# Redesigning a nanobody against a bacterial UPF0033 domain-containing protein

Target, a bacterial UPF0033 domain-containing protein: MTTEVKIDKVLDVKGLVCPRPMVMTMNTLKTMEKGQVLHIMANDSSTKHSIPALCERSGYKLVEMKDESGSISFVIQK

Starting nanobody, numbered sequentially along the chain: QVQLVESGGGSVQAGGSLRLSCAASGTTSSLFFFGWFRQAPGKEREGVAALRISSGTTYYADSVKGRFTVSLDNAKNTVYLQMNSLKPEDTALYYCAASAARVVDRGRERSYDYWGQGTQVTVSA

Structure prediction before any mutation:
């Protein structure tokens, strides 16, 4: 599924804890053009709430969120 | 300080295969991404593939998807590009790149901090 979506930018925030993953996600998305796609990898459990909330309040499309044994990936379209 | 050295380039007929290698040395534990780029004569350098070191996740340009495979041998600090079903338009100087940043713009050379010297791949019809 994620391999079918064209990914424009990749962000690795594994090993970082709240608030760093959300802040880096927000800052990265600010640098992107509308319609571009960001793939994020995280392992801080707070990202399962903070990143979807960021998408909702900012109008970004959360294409996918997957949690595979604590390795959490997000695909976001700006 | 990271040094990247490519090898494995050469000449092959269309439909053939080649495997490129990129040996990394120095402070390789600081790296988050490897990438492969190529530059054909008279064209801008373009991203071919990228690999996230932490998970092994790979990303490919549409033009090579299904034909090229990037992989990493952590024990040897060597990244590979397996190129199958080669076409004349794949002819280019191929570069290995690496990034110590947590974010890369896929296909954008400025996202990468370290570069190899390049290895030539020539595909004849």
């Amino acid at each position: 599924m994620t391999t079918e979506v064209k990914i424009d930018k990749v962000l690795d925030v594994k090993g970082l804890v709240c608030p760093r993953p959300m802040v880096m996600t927000m800052n990265t998305l600010k640098t992107m053009e509308k319609g571009q796609v960001l793939h994020i990898m995280a392992n801080d459990s707070s990202t399962k709430h903070s990143i979807p909330a960021l998408c909702e309040r900012s109008g970004y499309k959360l294409v996918e969120m997957k949690d595979e044994s604590g390795s959490i990936s997000f695909v976001i379209q700006k | 300080q990271v040094q990247l050295v490519e090898s494995g380039g050469g000449s092959v007929q269309a439909g053939g295969s080649l495997r490129l290698s990129c040996a990394a040395s120095g402070t390789t534990s600081s790296l988050f991404f490897f990438g492969w780029f190529r530059q054909a004569p008279g064209k801008e350098r373009e991203g071919v593939a990228a690999l996230r070191i932490s998970s092994g996740t790979t990303y490919y340009a549409d033009s090579v998807k299904g034909r090229f495979t990037v992989s990493l041998d952590n024990a040897k600090n060597t990244v590979y590009l397996q190129m199958n079903s080669l076409k004349p338009e794949d002819t280019a100087l191929y570069y290995c790149a690496a990034s110590a940043a947590r974010v890369v713009d896929r296909g954008r050379e400025r996202s990468y901090d370290y570069w190899g010297q390049g290895t030539q791949v020539t595909v004849s019809a």

Every structure and every effect on binding described here is a computer prediction, not a measurement.

Round 1. The first substitutions are p.Phe33Trp + p.Asp105Leu. In the starting baseline, Phe33 of CDR1 rests against the target's Val10, and Asp105 of CDR3 forms a salt bridge with its Lys9. Predicted affinity falls sharply, and the pair is dropped. No reliable complex emerges, so the cause is uncertain: tryptophan may crowd Val10, and leucine cannot pair with a charge.

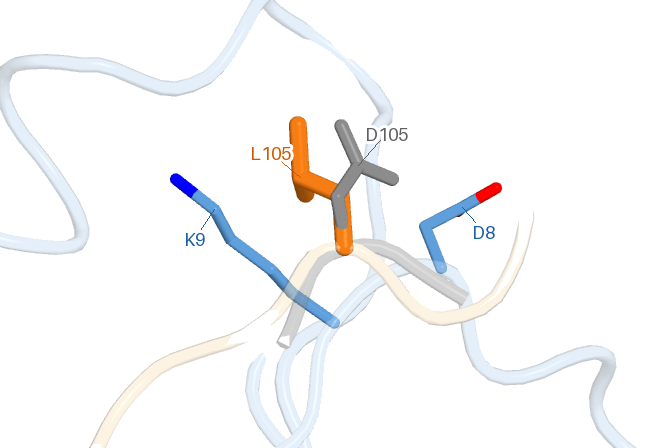
The nanobody's p.Asp105Leu beside the target's Asp8 and Lys9, with the old side chain gray, the new one orange and target residues blue. In every panel, a dashed line is a polar contact in that particular model; the text goes by what most predictions agree on, which may be fewer bonds.

Round 2. Next comes p.Tyr59Arg + p.Arg106Leu. Tyr59 in CDR2 lies against the target's Ile7, Val10 and His39 and hydrogen-bonds to His39, while Arg106 in CDR3 bonds to the backbone of Ile7 and Asp8. The variant is predicted to bind much worse, with no dependable placement on the target. Swapping a ring for a charge on a largely greasy patch is a plausible cause, though either change could be responsible.

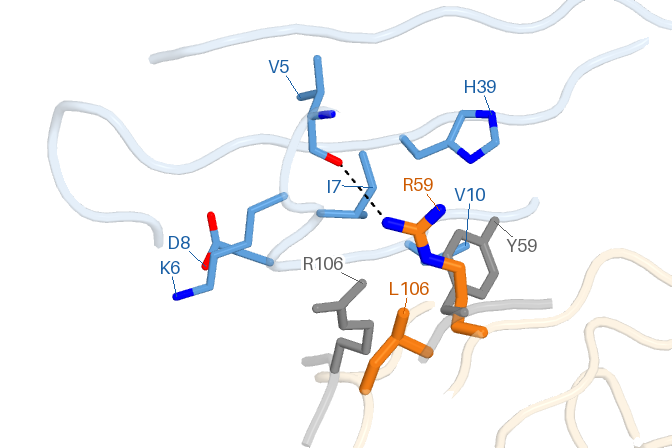
p.Tyr59Arg + p.Arg106Leu near the target's Ile7, Asp8, Val10 and His39.

Round 3. This round tries p.Arg52Tyr + p.Arg102Lys. Arg52 in CDR2 forms a salt bridge with the target's Asp12, bonds to the Leu11 backbone and touches Met41. Arg102 in CDR3 bonds to the backbone of Asp12 and Lys14 and reaches Leu16 and Met24. Predicted affinity decreases, and the binding mode becomes uncertain. Lysine may be unable to reproduce arginine's fan of hydrogen bonds, or tyrosine may fit poorly.

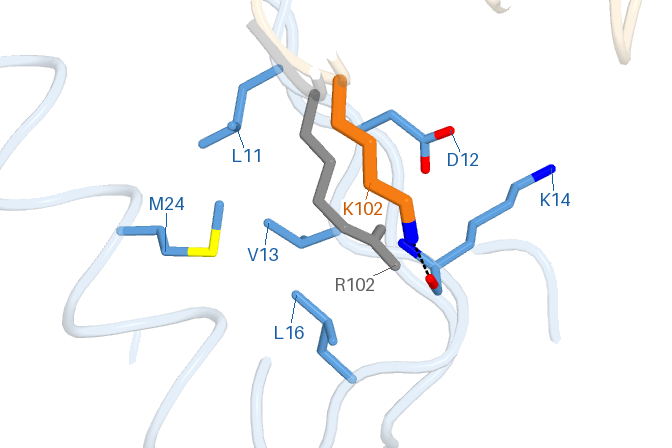
p.Arg102Lys with the target's Asp12, Lys14, Leu16 and Met24.

Round 4. In p.Phe32Tyr + p.Asp105Glu, the residues replaced are CDR1's Phe32, which leans on the target's Asp12, and Asp105, the partner of its Lys9. Predicted affinity holds steady, so the baseline stays. Tyr32 keeps its contact, and Glu105 still touches Lys9 but without the salt bridge. Arg106 gains contact with Ile7, while Arg52 loses its bond to Leu11. That salt bridge appears dispensable in this combination.

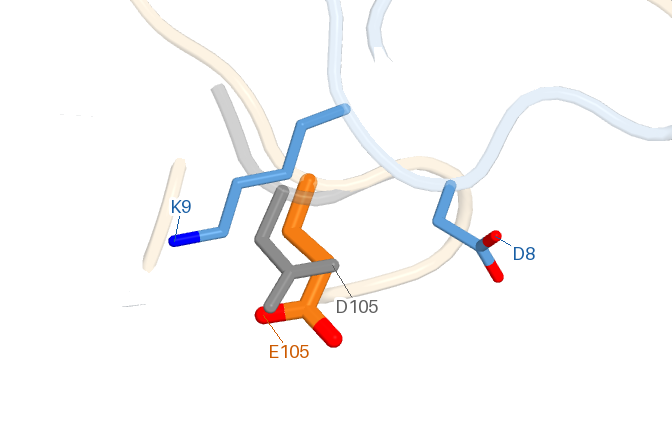
p.Asp105Glu next to the target's Asp8 and Lys9.

Round 5. p.Ser54His + p.Tyr59Trp alters two CDR2 residues: Ser54, which hydrogen-bonds to the target's Asp12, and Tyr59, which covers Ile7, Val10 and His39. The design comes out far behind in the prediction and has no trustworthy docked structure. Both variants that replace Tyr59 have fared badly, suggesting that its size and hydroxyl suit this patch, although each carried a second change.

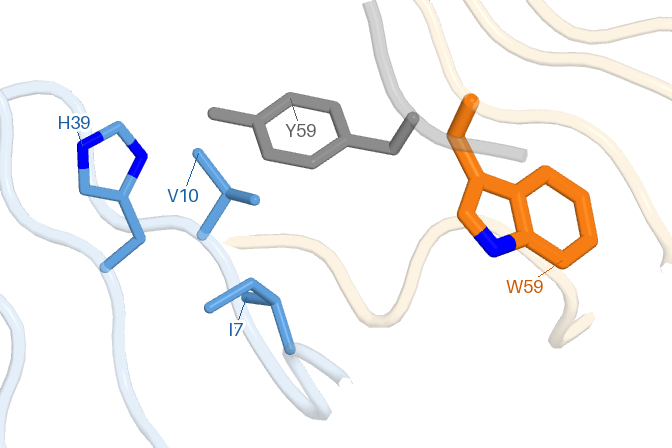
p.Tyr59Trp by the target's Ile7, Val10 and His39.

Round 6. p.Arg52Lys changes only the arginine that meets the target's Leu11, Asp12 and Met41. Predicted affinity drops steeply, and the complex can no longer be modelled with confidence. Since lysine keeps the positive charge, charge alone is evidently not enough here; the shape of the side chain probably matters.

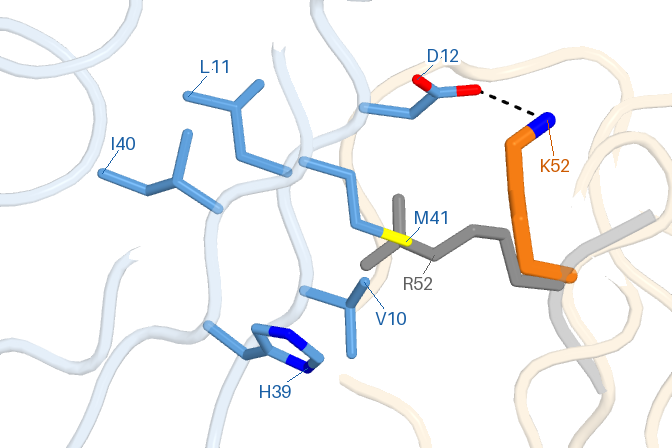
p.Arg52Lys near the target's Leu11, Asp12 and Met41.

Round 7. p.Val104Leu enlarges a CDR3 residue whose backbone hydrogen-bonds to that of the target's Val10, on a strand. Predicted affinity increases, and this becomes the baseline. Leu104 keeps the backbone bond and adds no contact of its own, but Arg106 now settles against Ile7. Leucine may seat the loop better, though the same Ile7 contact appeared in round 4 without benefit, so the contacts do not fully explain the gain.

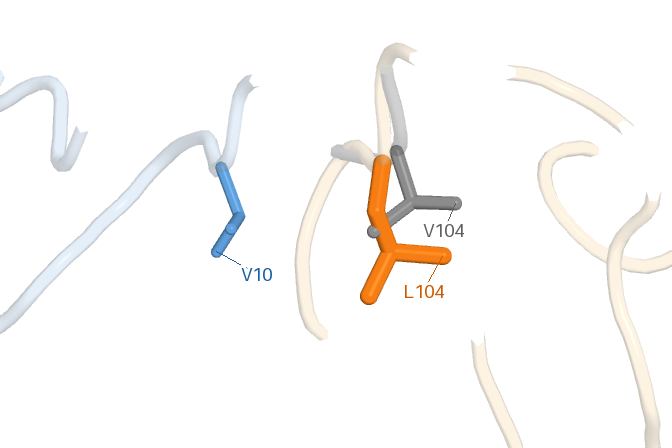
p.Val104Leu alongside the target's Val10.

Round 8. p.Phe33Trp + p.Arg102Ile replaces the ring on the target's Val10 and the arginine spanning Asp12, Lys14, Leu16 and Met24. The pair is predicted to bind far worse, with no convincing complex. Isoleucine is short and its side chain cannot hydrogen-bond, but Trp33 also featured in round 1, so the blame cannot be assigned.

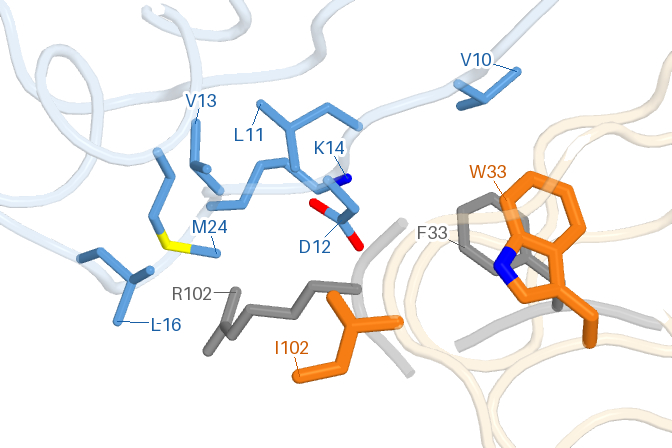
p.Arg102Ile + p.Phe33Trp with the target's Val10, Asp12, Lys14, Leu16 and Met24.

Round 9. p.Arg102Pro + p.Val103Thr changes that same arginine and its neighbor, which only grazes the target's Val10, Leu11 and Thr28. Predicted affinity falls a long way, leaving the nanobody's position unresolved. Proline removes the arginine's reach and constrains a backbone that pairs with Asp12, while threonine brings a hydroxyl near nonpolar groups. Either could hurt.

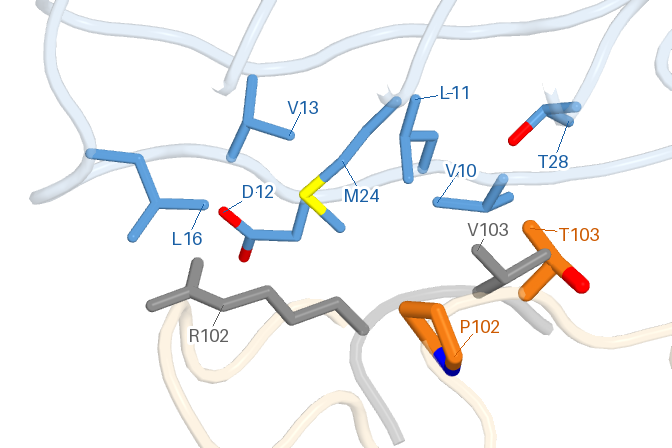
p.Arg102Pro + p.Val103Thr near the target's Val10, Leu11, Asp12 and Thr28.

Round 10. p.Arg108Asn removes a charge from a CDR3 position that has no lasting contact with the target. Predicted affinity is essentially unchanged, and the substitution is set aside. Asn108 makes no steady contact either, which probably explains the indifference.

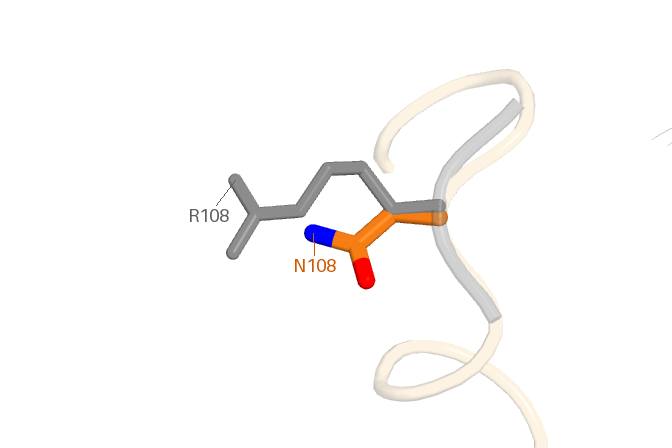
p.Arg108Asn, with no target residue close enough to draw.

Round 11. p.Phe34Tyr adds a hydroxyl to a CDR1 ring that does not consistently touch the target. The variant comes out level in the prediction and is not kept. Tyr34 also stays clear of the interface, so the hydroxyl presumably finds no partner on the target.

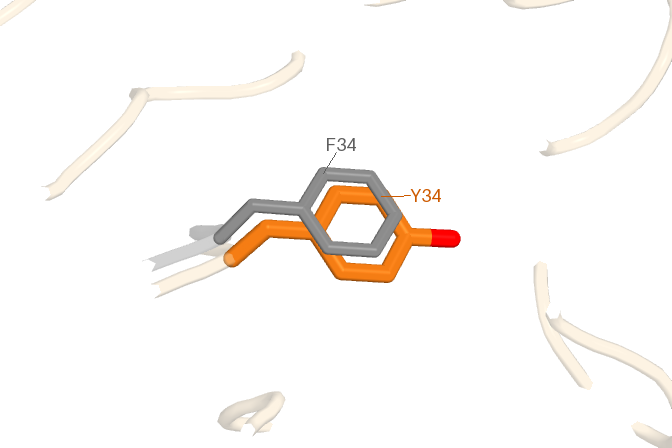
p.Phe34Tyr, with no target residue in range.

Round 12. p.Thr28Val concerns the nanobody's own Thr28, in CDR1, another residue without a steady target contact. Predicted binding stays about the same, as does the baseline. Valine has nearly threonine's shape and likewise engages nothing on the target.

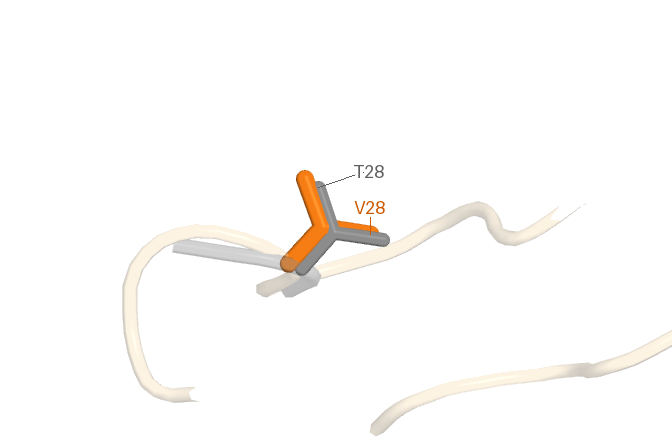
The nanobody's p.Thr28Val, too far from the target for any of its residues to appear.

Round 13. p.Val103Leu + p.Arg108Asn combines a change at the valine that brushes the target's Val10, Leu11 and Thr28 with one at the noncontacting Arg108. Predicted affinity rises, and both are carried forward. Leu103 now presses against the target's Lys9, Leu11 and helical Thr28, while Asn108 remains out of contact. Because p.Arg108Asn alone made no difference to this baseline, leucine probably earns the gain by filling space that valine could not reach.

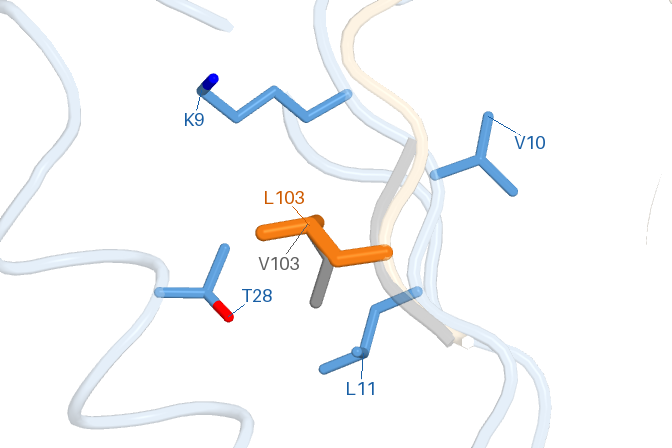
p.Val103Leu among the target's Lys9, Val10, Leu11 and Thr28.

Round 14. The next pair is p.Arg52Leu + p.Ala101Asn. In the current baseline, Arg52 touches the target's Met41 and forms a salt bridge with Asp12, but also sits near the like-charged Lys14. Ala101 in CDR3 has no steady contact. The design comes out far ahead in the prediction and becomes the baseline. Leu52 still lies against Asp12 and Met41, with neither the salt bridge nor the repulsion, and Asn101 makes no lasting contact. A compact, neutral side chain may suit this spot better than charged lysine or bulky tyrosine. Neither substitution is tested alone, however, and Asn101 could help by shaping its loop.

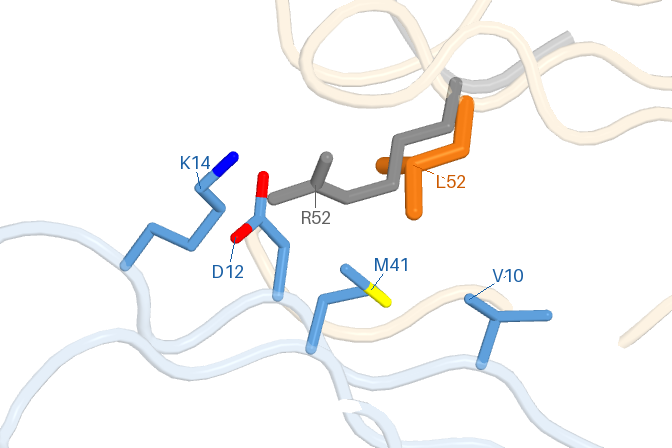
p.Arg52Leu with the target's Val10, Asp12, Lys14 and Met41.

Round 15. p.Ser55Leu enlarges a CDR2 residue that just skims the target's Met41. Predicted affinity decreases, so serine stays. Leu55 does contact Lys14 and Met41, and Ser54 now touches Lys14 too. The added contacts do not explain the loss; perhaps the larger side chain strains the loop or hinders water from reaching the lysine.

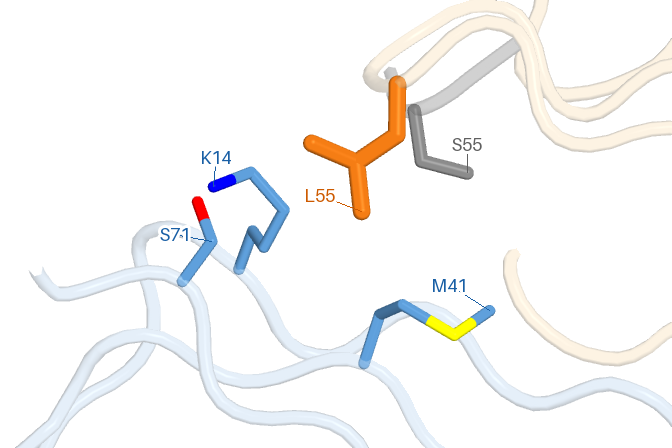
p.Ser55Leu near the target's Lys14, Met41 and Ser71.

Round 16. p.Ser54Arg + p.Arg106Asn replaces the serine bonded to the target's Asp12 and the arginine that touches and hydrogen-bonds to Ile7 and Asp8. The prediction shows little difference, and the baseline stands. Arg54 hydrogen-bonds to Lys14 instead of Asp12, and Ser55 moves against Met41. Asn106 keeps both bonds to the target's backbone but no longer rests on Ile7. Both positions seem able to take another polar residue, although opposing effects could be cancelling.

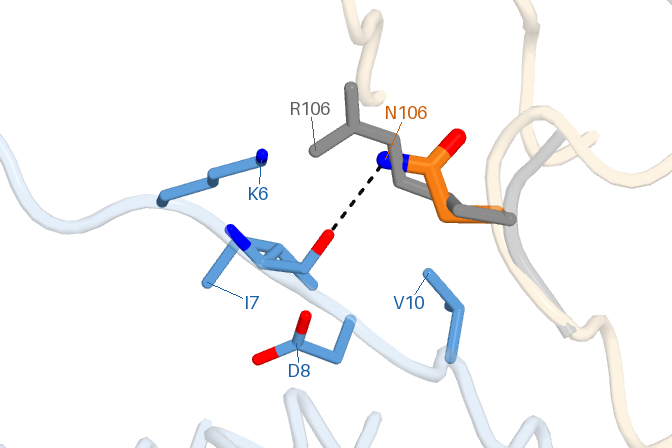
p.Arg106Asn beside the target's Lys6, Ile7, Asp8 and Val10.

Round 17. p.Thr57Asp + p.Leu104Phe changes a CDR2 threonine that lightly touches the target's His39 and the leucine whose backbone pairs with Val10. This variant is predicted to bind much worse and is discarded. Asp57 only grazes His39 and Met41. Phe104 keeps the backbone bond and adds contact with Val10, and Asp105 leans onto Lys9, but Arg106 loses its packing against Ile7. The ring may displace the loop, or the new charge may be costly without a clear partner.

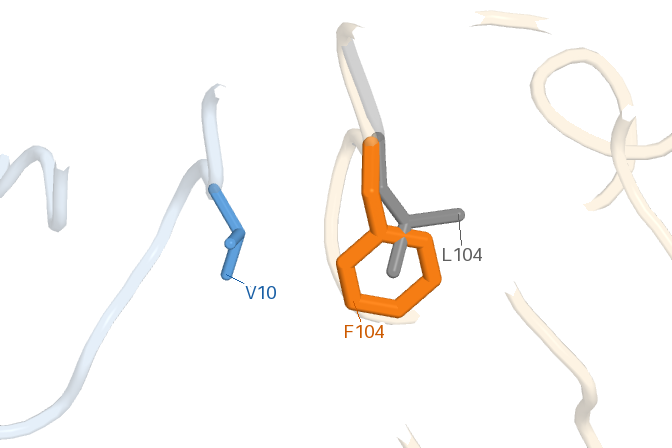
p.Leu104Phe against the target's Val10.

The best design overall is that of round 14, carrying p.Arg52Leu + p.Ala101Asn + p.Val103Leu + p.Val104Leu + p.Arg108Asn. It is predicted to bind far better than the starting nanobody, with a confidently modelled interface.

Final sequence: QVQLVESGGGSVQAGGSLRLSCAASGTTSSLFFFGWFRQAPGKEREGVAALLISSGTTYYADSVKGRFTVSLDNAKNTVYLQMNSLKPEDTALYYCAASANRLLDRGNERSYDYWGQGTQVTVSA

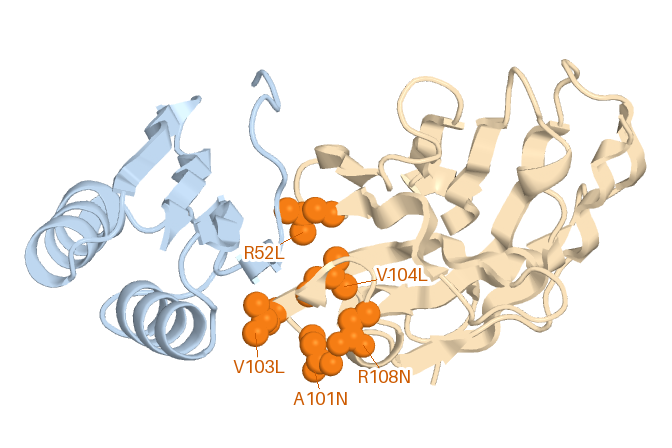
The final complex, with the target pale blue, the nanobody pale orange and side chains that differ from the start as orange spheres.

For this target, the predictions favor a CDR3 that runs along the stretch from Ile7 to Lys14, with the backbones of nanobody positions 102, 104 and 106 bonding to the target's Asp12, Val10 and Asp8. They favor arginine at 102, reaching toward Leu16 and Met24, and leucine at 103 and 104. The nanobody's Phe33 and Tyr59 cover the target's Val10, with Tyr59 also holding His39, and a ring at 32 rests on Asp12. The best design has leucine at 52, against the target's Asp12 and Met41, together with Asn101. Polar residues appear to suit 54 and 106, and the nanobody's Asp105 and framework Asp62 pair with the target's Lys9 and Lys6.

The clearest substitutions to avoid are lysine at 52 and leucine at 55, each predicted to weaken binding on its own. Replacing Phe33, Tyr59 or Arg102, or combining Asp57 with Phe104, also looks risky, though that evidence comes only from paired changes. Throughout, the predictions appear to reward a well-fitting side chain more than an extra contact or a preserved charge.